The target is an RNase H type-1 domain-containing protein from Juglandaceae, possibly a single domain of it.

Target sequence: MMAEKNLDQCTNQASFPVVSWQAPPVDWFKINWDGAVDKAKGLIGIGVVIRDSFGQVIVAMRQGKKLYPDPLLAKSYGALQAVKVAWEIGLHQIILEGDSLQVTKALVEDREALSSSSMFWSEARFYLKLFAKWEVSHIRRNDNHIAHLLAKDALTIFDLIITMEDPLTCIAAFL

Starting minibinder sequence: DEDEEIRRQVKKILATGNFDRLADFLDNKGHFVVKYRRHISKKFRKRFLRILEIMDEILEANPQLSKRLERVVRKIIRLM

Here is the predicted structure of the unmutated complex.
């Protein structure tokens, strides 16, 4: 069950960096998310991108929301929205990946905290447990670029926008 | 001509024989599209609906293929 250990155990050696995003294994989907804030407008922006083992974007989401504009709160809410979308579209094996060390650690730890951010990541963890297989991964912001751009773009809207891969392409690849 | 391409691709998909897997996929995708219809482009929703309509036509003409798939497709069409 704790596939997170396997993701981290062999990567601490000195190496020549690969600074690019890594596609998930076959039959897995990688979900990159980010949250951004606009303190002046009292807004958060959420960006989510889901890609398959070929790196093909199957879903992208932007959501602007009026919420207290705290970065931790935005990233926690964003994590919840990312796992909900992945669950509702019917994915079974996922890697949830973001640039917040605090949120990614909270998603895999089973401890209580009393805050608005912890309410969101606790609910996100509940959704994670519904998947057949799931992992959480932390990456640098530069490697989370698409999710970051979507989150920032979402600050210019007061709505939810979902973009999906063409239905025939999705069906053909799925079968 | 767009309908003819859709029909060709749908026939290829149905020829795989993976009816239960397809029904599960469409059930999940269809309910997602319905739930978020106001947030998904009209162009995408019209294309998805047209694909389902063509699939229903073929399934109705070929009842031996899968009753379950036909029920799922019709359900999603009604919701859209």
């Amino acid at each position: 069950m704790m596939a997170e250990k396997n993701l981290d155990q062999c990567t601490n050696q000195a190496s020549f960096p690969v600074v690019s995003w890594q596609a998930p294994p076959v039959d897995w989907f990688k979900i990159n998310w980010d949250g951004a804030v606009d303190k002046a407008k009292g807004l958060i922006g959420i960006g989510v991108v889901i890609r398959d083992s070929f790196g093909q974007v199957i879903v992208a989401m932007r959501q602007g929301k009026k919420l207290y504009p705290d970065p931790l709160l935005a990233k926690s809410y964003g994590a919840l929205q990312a796992v909900k979308v992945a669950w509702e579209i019917g994915l079974h094996q996922i890697i949830l990946e973001g640039d917040s060390l605090q949120v990614t650690k909270a998603l895999v730890e089973d401890r209580e905290a009393l805050s608005s951010s912890s309410m969101f990541w606790s609910e996100a963890r509940f959704y994670l447990k519904l998947f057949a297989k799931w992992e959480v991964s932390h990456i640098r912001r530069n490697d989370n670029h698409i999710a970051h751009l979507l989150a920032k773009d979402a600050l210019t809207i007061f709505d939810l926008i979902i973009t999906m891969e063409d239905p025939l392409t999705c069906i053909a690849a799925f079968l | 001509d767009e309908d003819e391409e859709i029909r060709r691709q749908v026939k290829k998909i149905l020829a795989t024989g993976n009816f239960d897997r397809l029904a599960d996929f469409l059930d999940n995708k269809g309910h997602f599209v319905v739930k978020y219809r106001r947030h998904i482009s009209k162009k995408f929703r019209k294309r998805f609906l047209r694909i389902l309509e063509i699939m229903d036509e073929i399934l109705e003409a070929n009842p031996q293929l899968s009753k379950r798939l036909e029920r799922v497709v019709r359900k999603i069409i009604r919701l859209m």

All structures and binding effects here are computed predictions, not measurements.

## Mutant 1

Q: What does F44Y do in the binder's third helix?

A: It is predicted to improve binding and becomes the running best. Like phenylalanine, tyrosine rests against the target's Met164 and Pro167. Its hydroxyl adds a hydrogen bond to the backbone of target Glu165, which probably explains the gain.

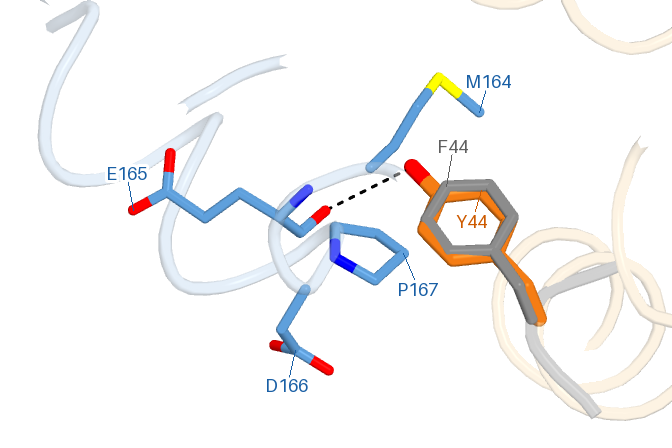
F44Y beside target Met164, Glu165, Asp166 and Pro167, with the old side chain gray, the new one orange and target residues blue. Only one of the repeated predictions is pictured each time, with dashes for its possible hydrogen bonds; the text counts only contacts that most of the models share.

## Mutant 2

Q: How does V33F, in the second helix, fare?

A: The mutant is far less likely to bind, by the model. Val33 only grazes target Met164, and with phenylalanine no reliable binding arrangement emerges. A rigid ring may not fit here.

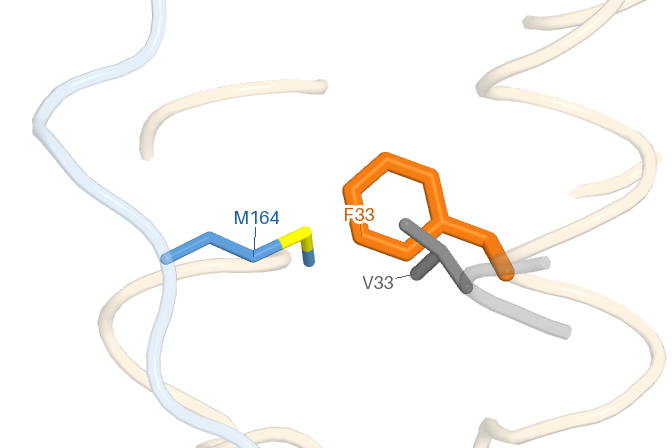
V33F with target Met164.

## Mutant 3

Q: What follows from R47A in the third helix?

A: It is predicted to be severely damaging. Arg47 forms a salt bridge with target Asp166, which alanine cannot do. The model cannot place this mutant with confidence, suggesting that the charge pair helps anchor the binder.

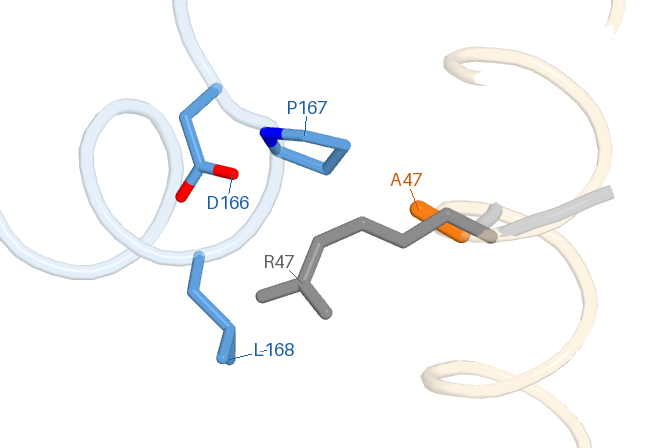
R47A near target Asp166, Pro167 and Leu168.

## Mutant 4

Q: What about I51F, a turn further along?

A: This mutation is predicted to diminish binding sharply. Ile51 sits against target Pro167 and Leu168, whereas the mutant has no dependable modelled complex. Phenylalanine is also hydrophobic, so the trouble is probably size or shape.

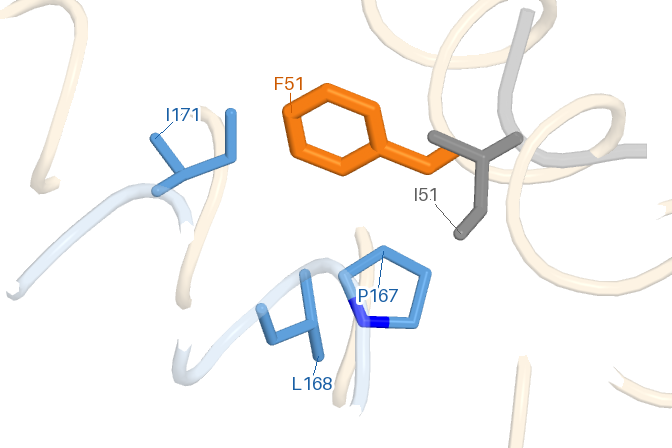
I51F near target Pro167, Leu168 and Ile171.

## Mutant 5

Q: How does V10M affect the first helix's grip?

A: It is predicted to be tolerated, leaving the running best unchanged. Valine and methionine both merely brush target Leu168. Binder Ile6 gains contact with that leucine, without evident benefit.

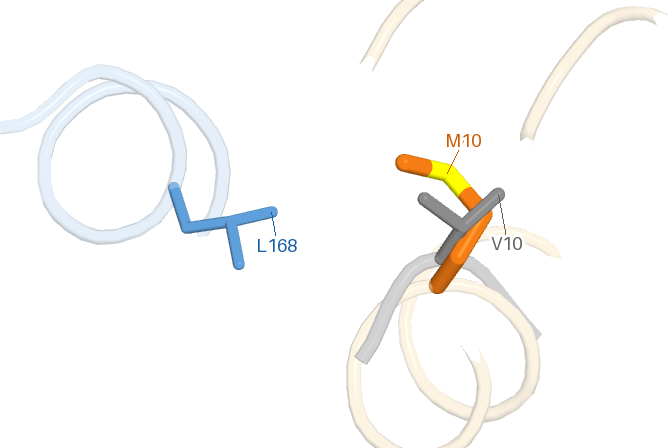
V10M with target Leu168.

## Mutant 6

Q: What happens with Y44L?

A: It is predicted to impair binding. Leucine still meets target Met164 and Pro167 but cannot hydrogen-bond to the Glu165 backbone. Hydrophobic contact alone seems insufficient to match tyrosine, although this mutation removes the ring as well as the hydroxyl.

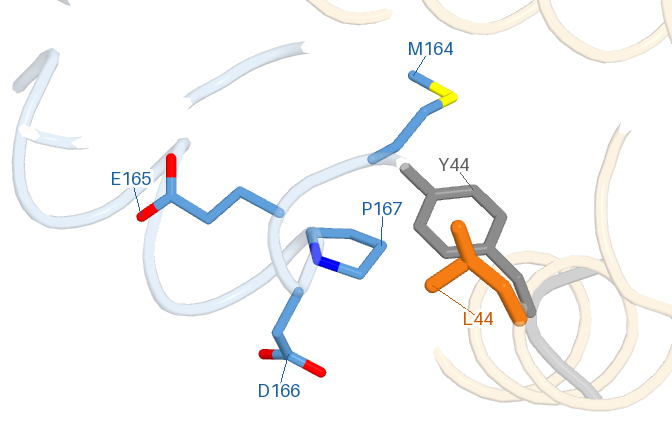
Y44L beside target Met164, Glu165, Asp166 and Pro167.

## Mutant 7

Q: What is the effect of Q9R in the first helix?

A: Predicted binding stays about the same, and Gln9 is retained. Arginine keeps glutamine's contact with target Leu168, adding a salt bridge to Asp166 and a hydrogen bond to Thr169. Binder Ile6 also reaches Leu168. The cost of dehydrating and immobilizing arginine may offset these gains.

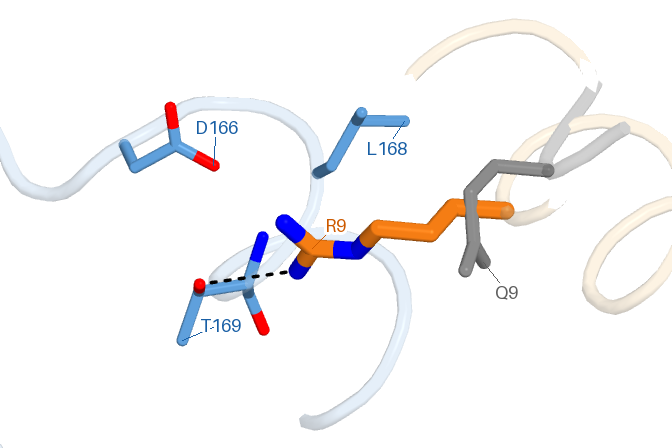
Q9R with target Asp166, Leu168 and Thr169.

## Mutant 8

Q: How does N18K, in the loop between the first two helices, perform?

A: It is predicted to be advantageous and joins F44Y in the running best. Asn18 hardly reaches Leu175, the last residue of the target chain. Lysine lies against it and hydrogen-bonds to its backbone, while binder Arg21 also gains contact with it. A longer side chain with a donor at its tip seems suited to this reach.

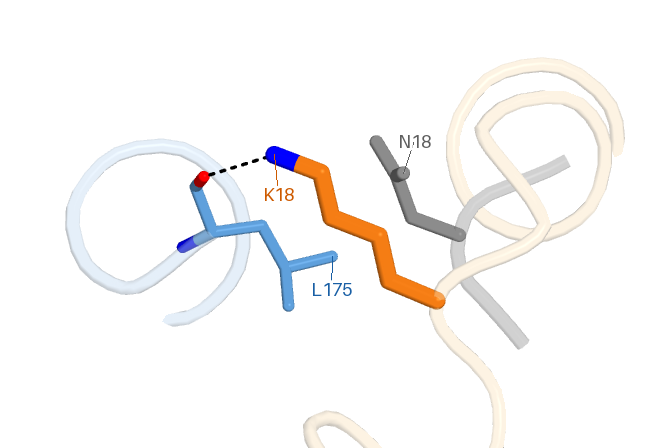
N18K with target Leu175.

## Mutant 9

Q: What does I40A do in the loop before the third helix?

A: It is predicted to impair binding greatly. Ile40 nestles against target Ile162 and Met164, which alanine only skims. Binder Val33 gains contact with Met164, but apparently cannot make up for the missing hydrophobic bulk.

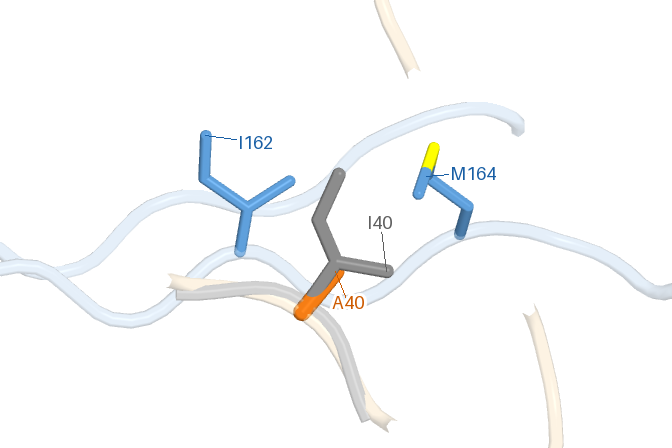
I40A with target Ile162 and Met164.

## Mutant 10

Q: What comes of V33L?

A: The model finds it tolerated, with no clear gain, so valine stays. Leucine makes fuller contact with target Met164, and binder Tyr44 settles against target Glu165. There seems to be room for a somewhat larger aliphatic group, but little reward.

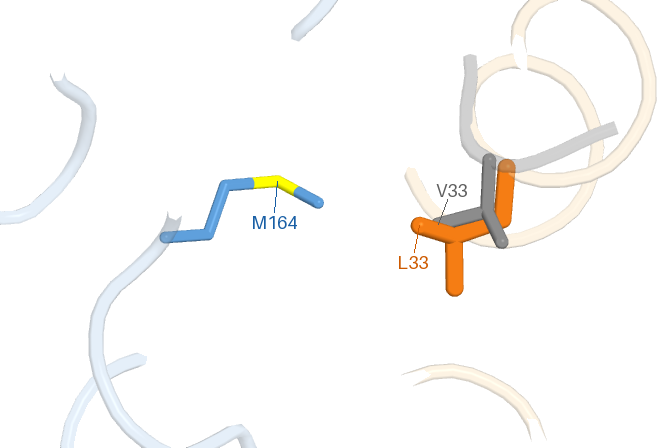
V33L with target Met164.

## Mutant 11

Q: How does Y44F compare with the running best?

A: Restoring phenylalanine is predicted to diminish binding. The ring still touches target Met164 and Pro167, but the hydrogen bond to Glu165 disappears. Binder Lys29 gains contact with Met164 as Ile40 loses it. Since only the hydroxyl is removed, this supports it as the source of tyrosine's advantage.

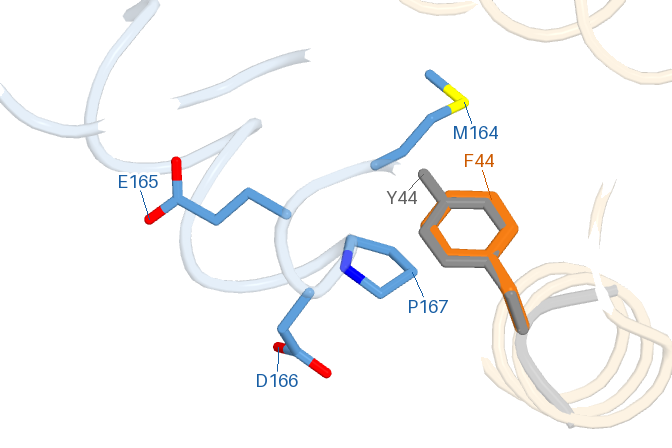
Y44F beside target Met164, Glu165, Asp166 and Pro167.

## Mutant 12

Q: And V33A?

A: This mutant is less likely to bind, by the model. Alanine gives up valine's light touch on target Met164, and binder Tyr44 loses its hydrogen bond. Binder Lys29 and Arg47 settle against target Met164 and Asp166, respectively, without compensating. Valine may help support the surrounding interface.

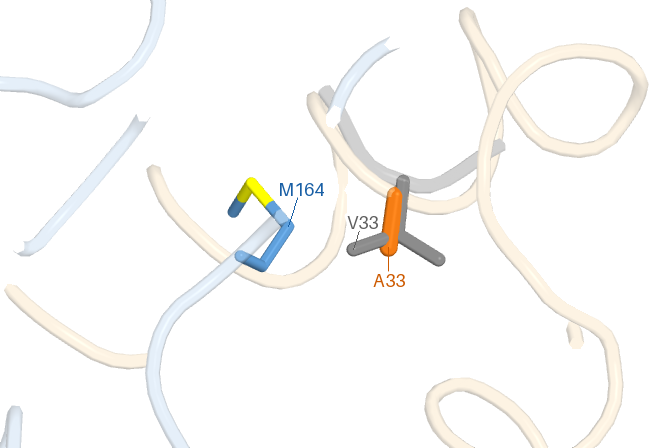
V33A with target Met164.

## Mutant 13

Q: What does V33Y bring to the same position?

A: It is predicted to be highly damaging. Unlike valine, tyrosine has no lasting target contact. The neighbouring changes match those with alanine, including loss of binder Tyr44's hydrogen bond, so contacts do not explain the larger drop. Taken together, the variants suggest a space sized for valine or leucine.

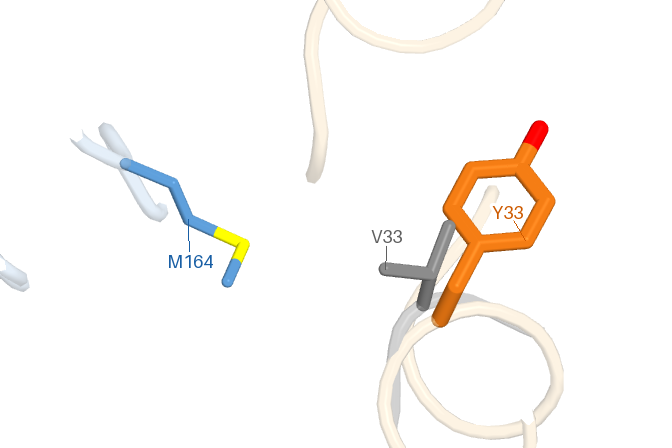
V33Y with target Met164.

## Mutant 14

Q: What results from K35P in the second helix?

A: Predicted binding falls steeply. Lys35's salt bridge to target Glu88 vanishes, and proline makes no stable contact instead. Binder Asn28 loses target Gly90, binder Phe32 loses target Val85, and Tyr44's hydrogen bond goes. Proline probably distorts the helix, so the lost charge cannot be singled out as the cause.

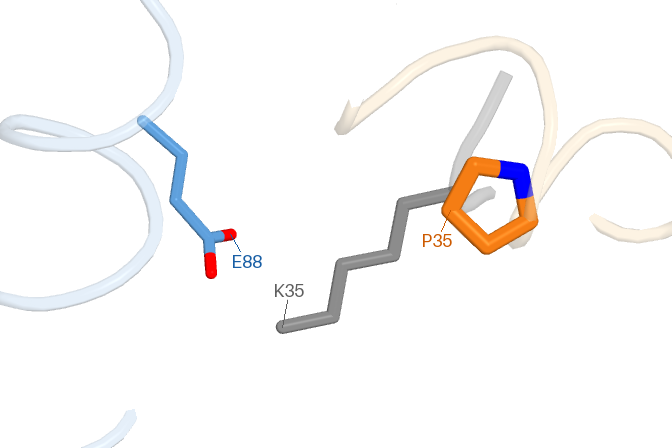
K35P with target Glu88.

## Mutant 15

Q: How does I51L fare?

A: It is predicted to diminish binding greatly. Leucine keeps isoleucine's contacts with target Pro167 and Leu168 and adds Ile171, but binder Tyr44 loses its hydrogen bond. With phenylalanine also unfavorable, isoleucine's particular shape may be what seats this helix.

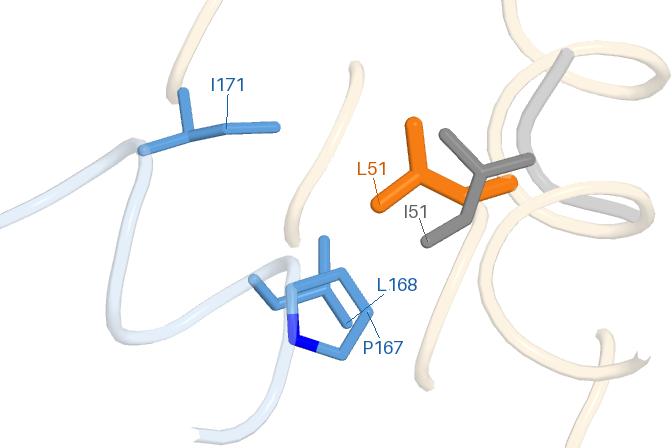
I51L with target Pro167, Leu168 and Ile171.

## Mutant 16

Q: What does K29W do in the second helix?

A: It is predicted to boost binding greatly and is carried forward. In the running best, Lys29 only brushes target Met164, Glu165 and Cys170. Tryptophan engages target Val59, Ile89, Met164, Cys170 and Phe174, a hydrophobic pocket that plausibly suits a broad ring better than a charged chain.

Nearby, binder Val33 and Arg47 fit more closely against target Met164 and Asp166. Binder Leu22 replaces Leu26 against target Ile171, and Arg21 loses contact with target Leu175.

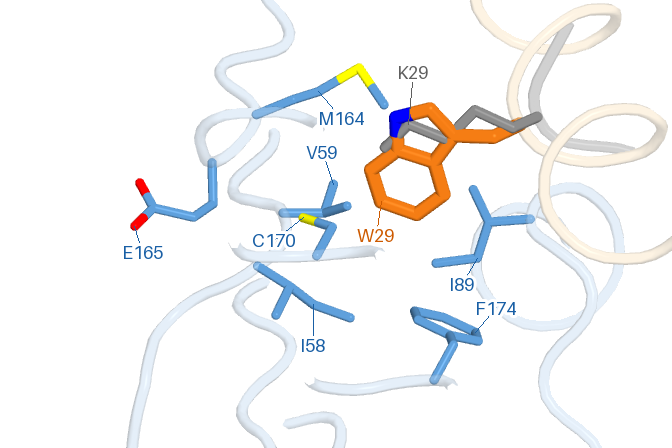
K29W among target Ile58, Val59, Ile89, Met164, Glu165, Cys170 and Phe174.

## Mutant 17

Q: What is the effect of F25L, a turn earlier?

A: It is predicted to impair binding. Phe25 covers target Cys170, Ile171 and Phe174, while leucine misses Cys170. Binder Leu26 replaces Leu22 against Ile171, Arg21 regains target Leu175, and Tyr44's hydrogen bond is lost. The larger ring probably fills this surface better.

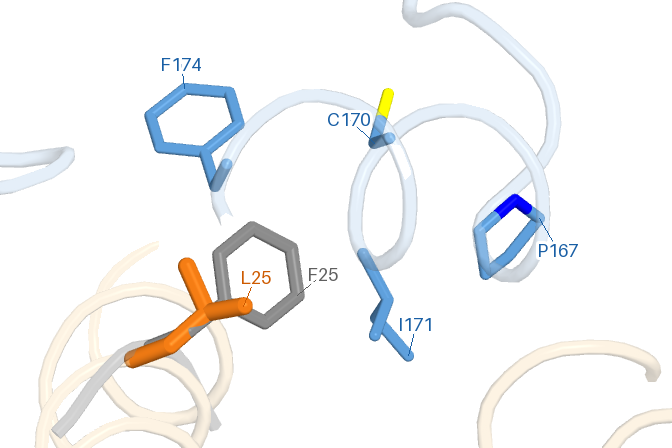
F25L near target Pro167, Cys170, Ile171 and Phe174.

## What the predictions favor

The best design overall is N18K/K29W/F44Y, which is predicted to bind far better than the starting minibinder.

Final sequence: DEDEEIRRQVKKILATGKFDRLADFLDNWGHFVVKYRRHISKKYRKRFLRILEIMDEILEANPQLSKRLERVVRKIIRLM

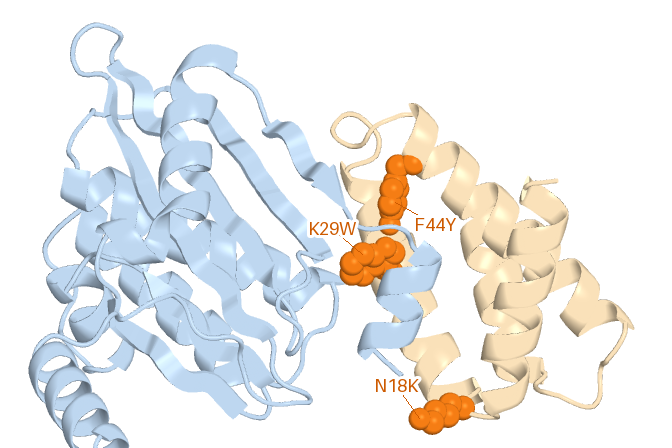
The final complex, with the target pale blue, the binder pale orange and the mutated side chains as orange spheres.

The predictions favor close coverage of the target's hydrophobic surface. Binder Trp29 fills the pocket around target Val59, Ile89 and Met164, with Phe25 over Cys170, Ile171 and Phe174. Binder Ile40 supplies bulk against target Ile162 and Met164, Ile51 fits against Pro167 and Leu168, and position 33 suits valine or leucine.

They also favor well-placed polar groups: binder Tyr44 and Lys18 bonding to the backbones of target Glu165 and Leu175, and binder Arg47 and Lys35 pairing with target Asp166 and Glu88. Binder Phe32, Tyr36 and His39 add contacts across target Glu88, Leu160 and Ile162, but are not tested by mutation.

The predictions argue against aromatic rings at binder position 33, alanine at 33, 40 or 47, proline at 35, leucine or phenylalanine at 44 or 51, and leucine at 25. Extra contacts alone, as with Q9R or I51L, do not ensure better predicted binding.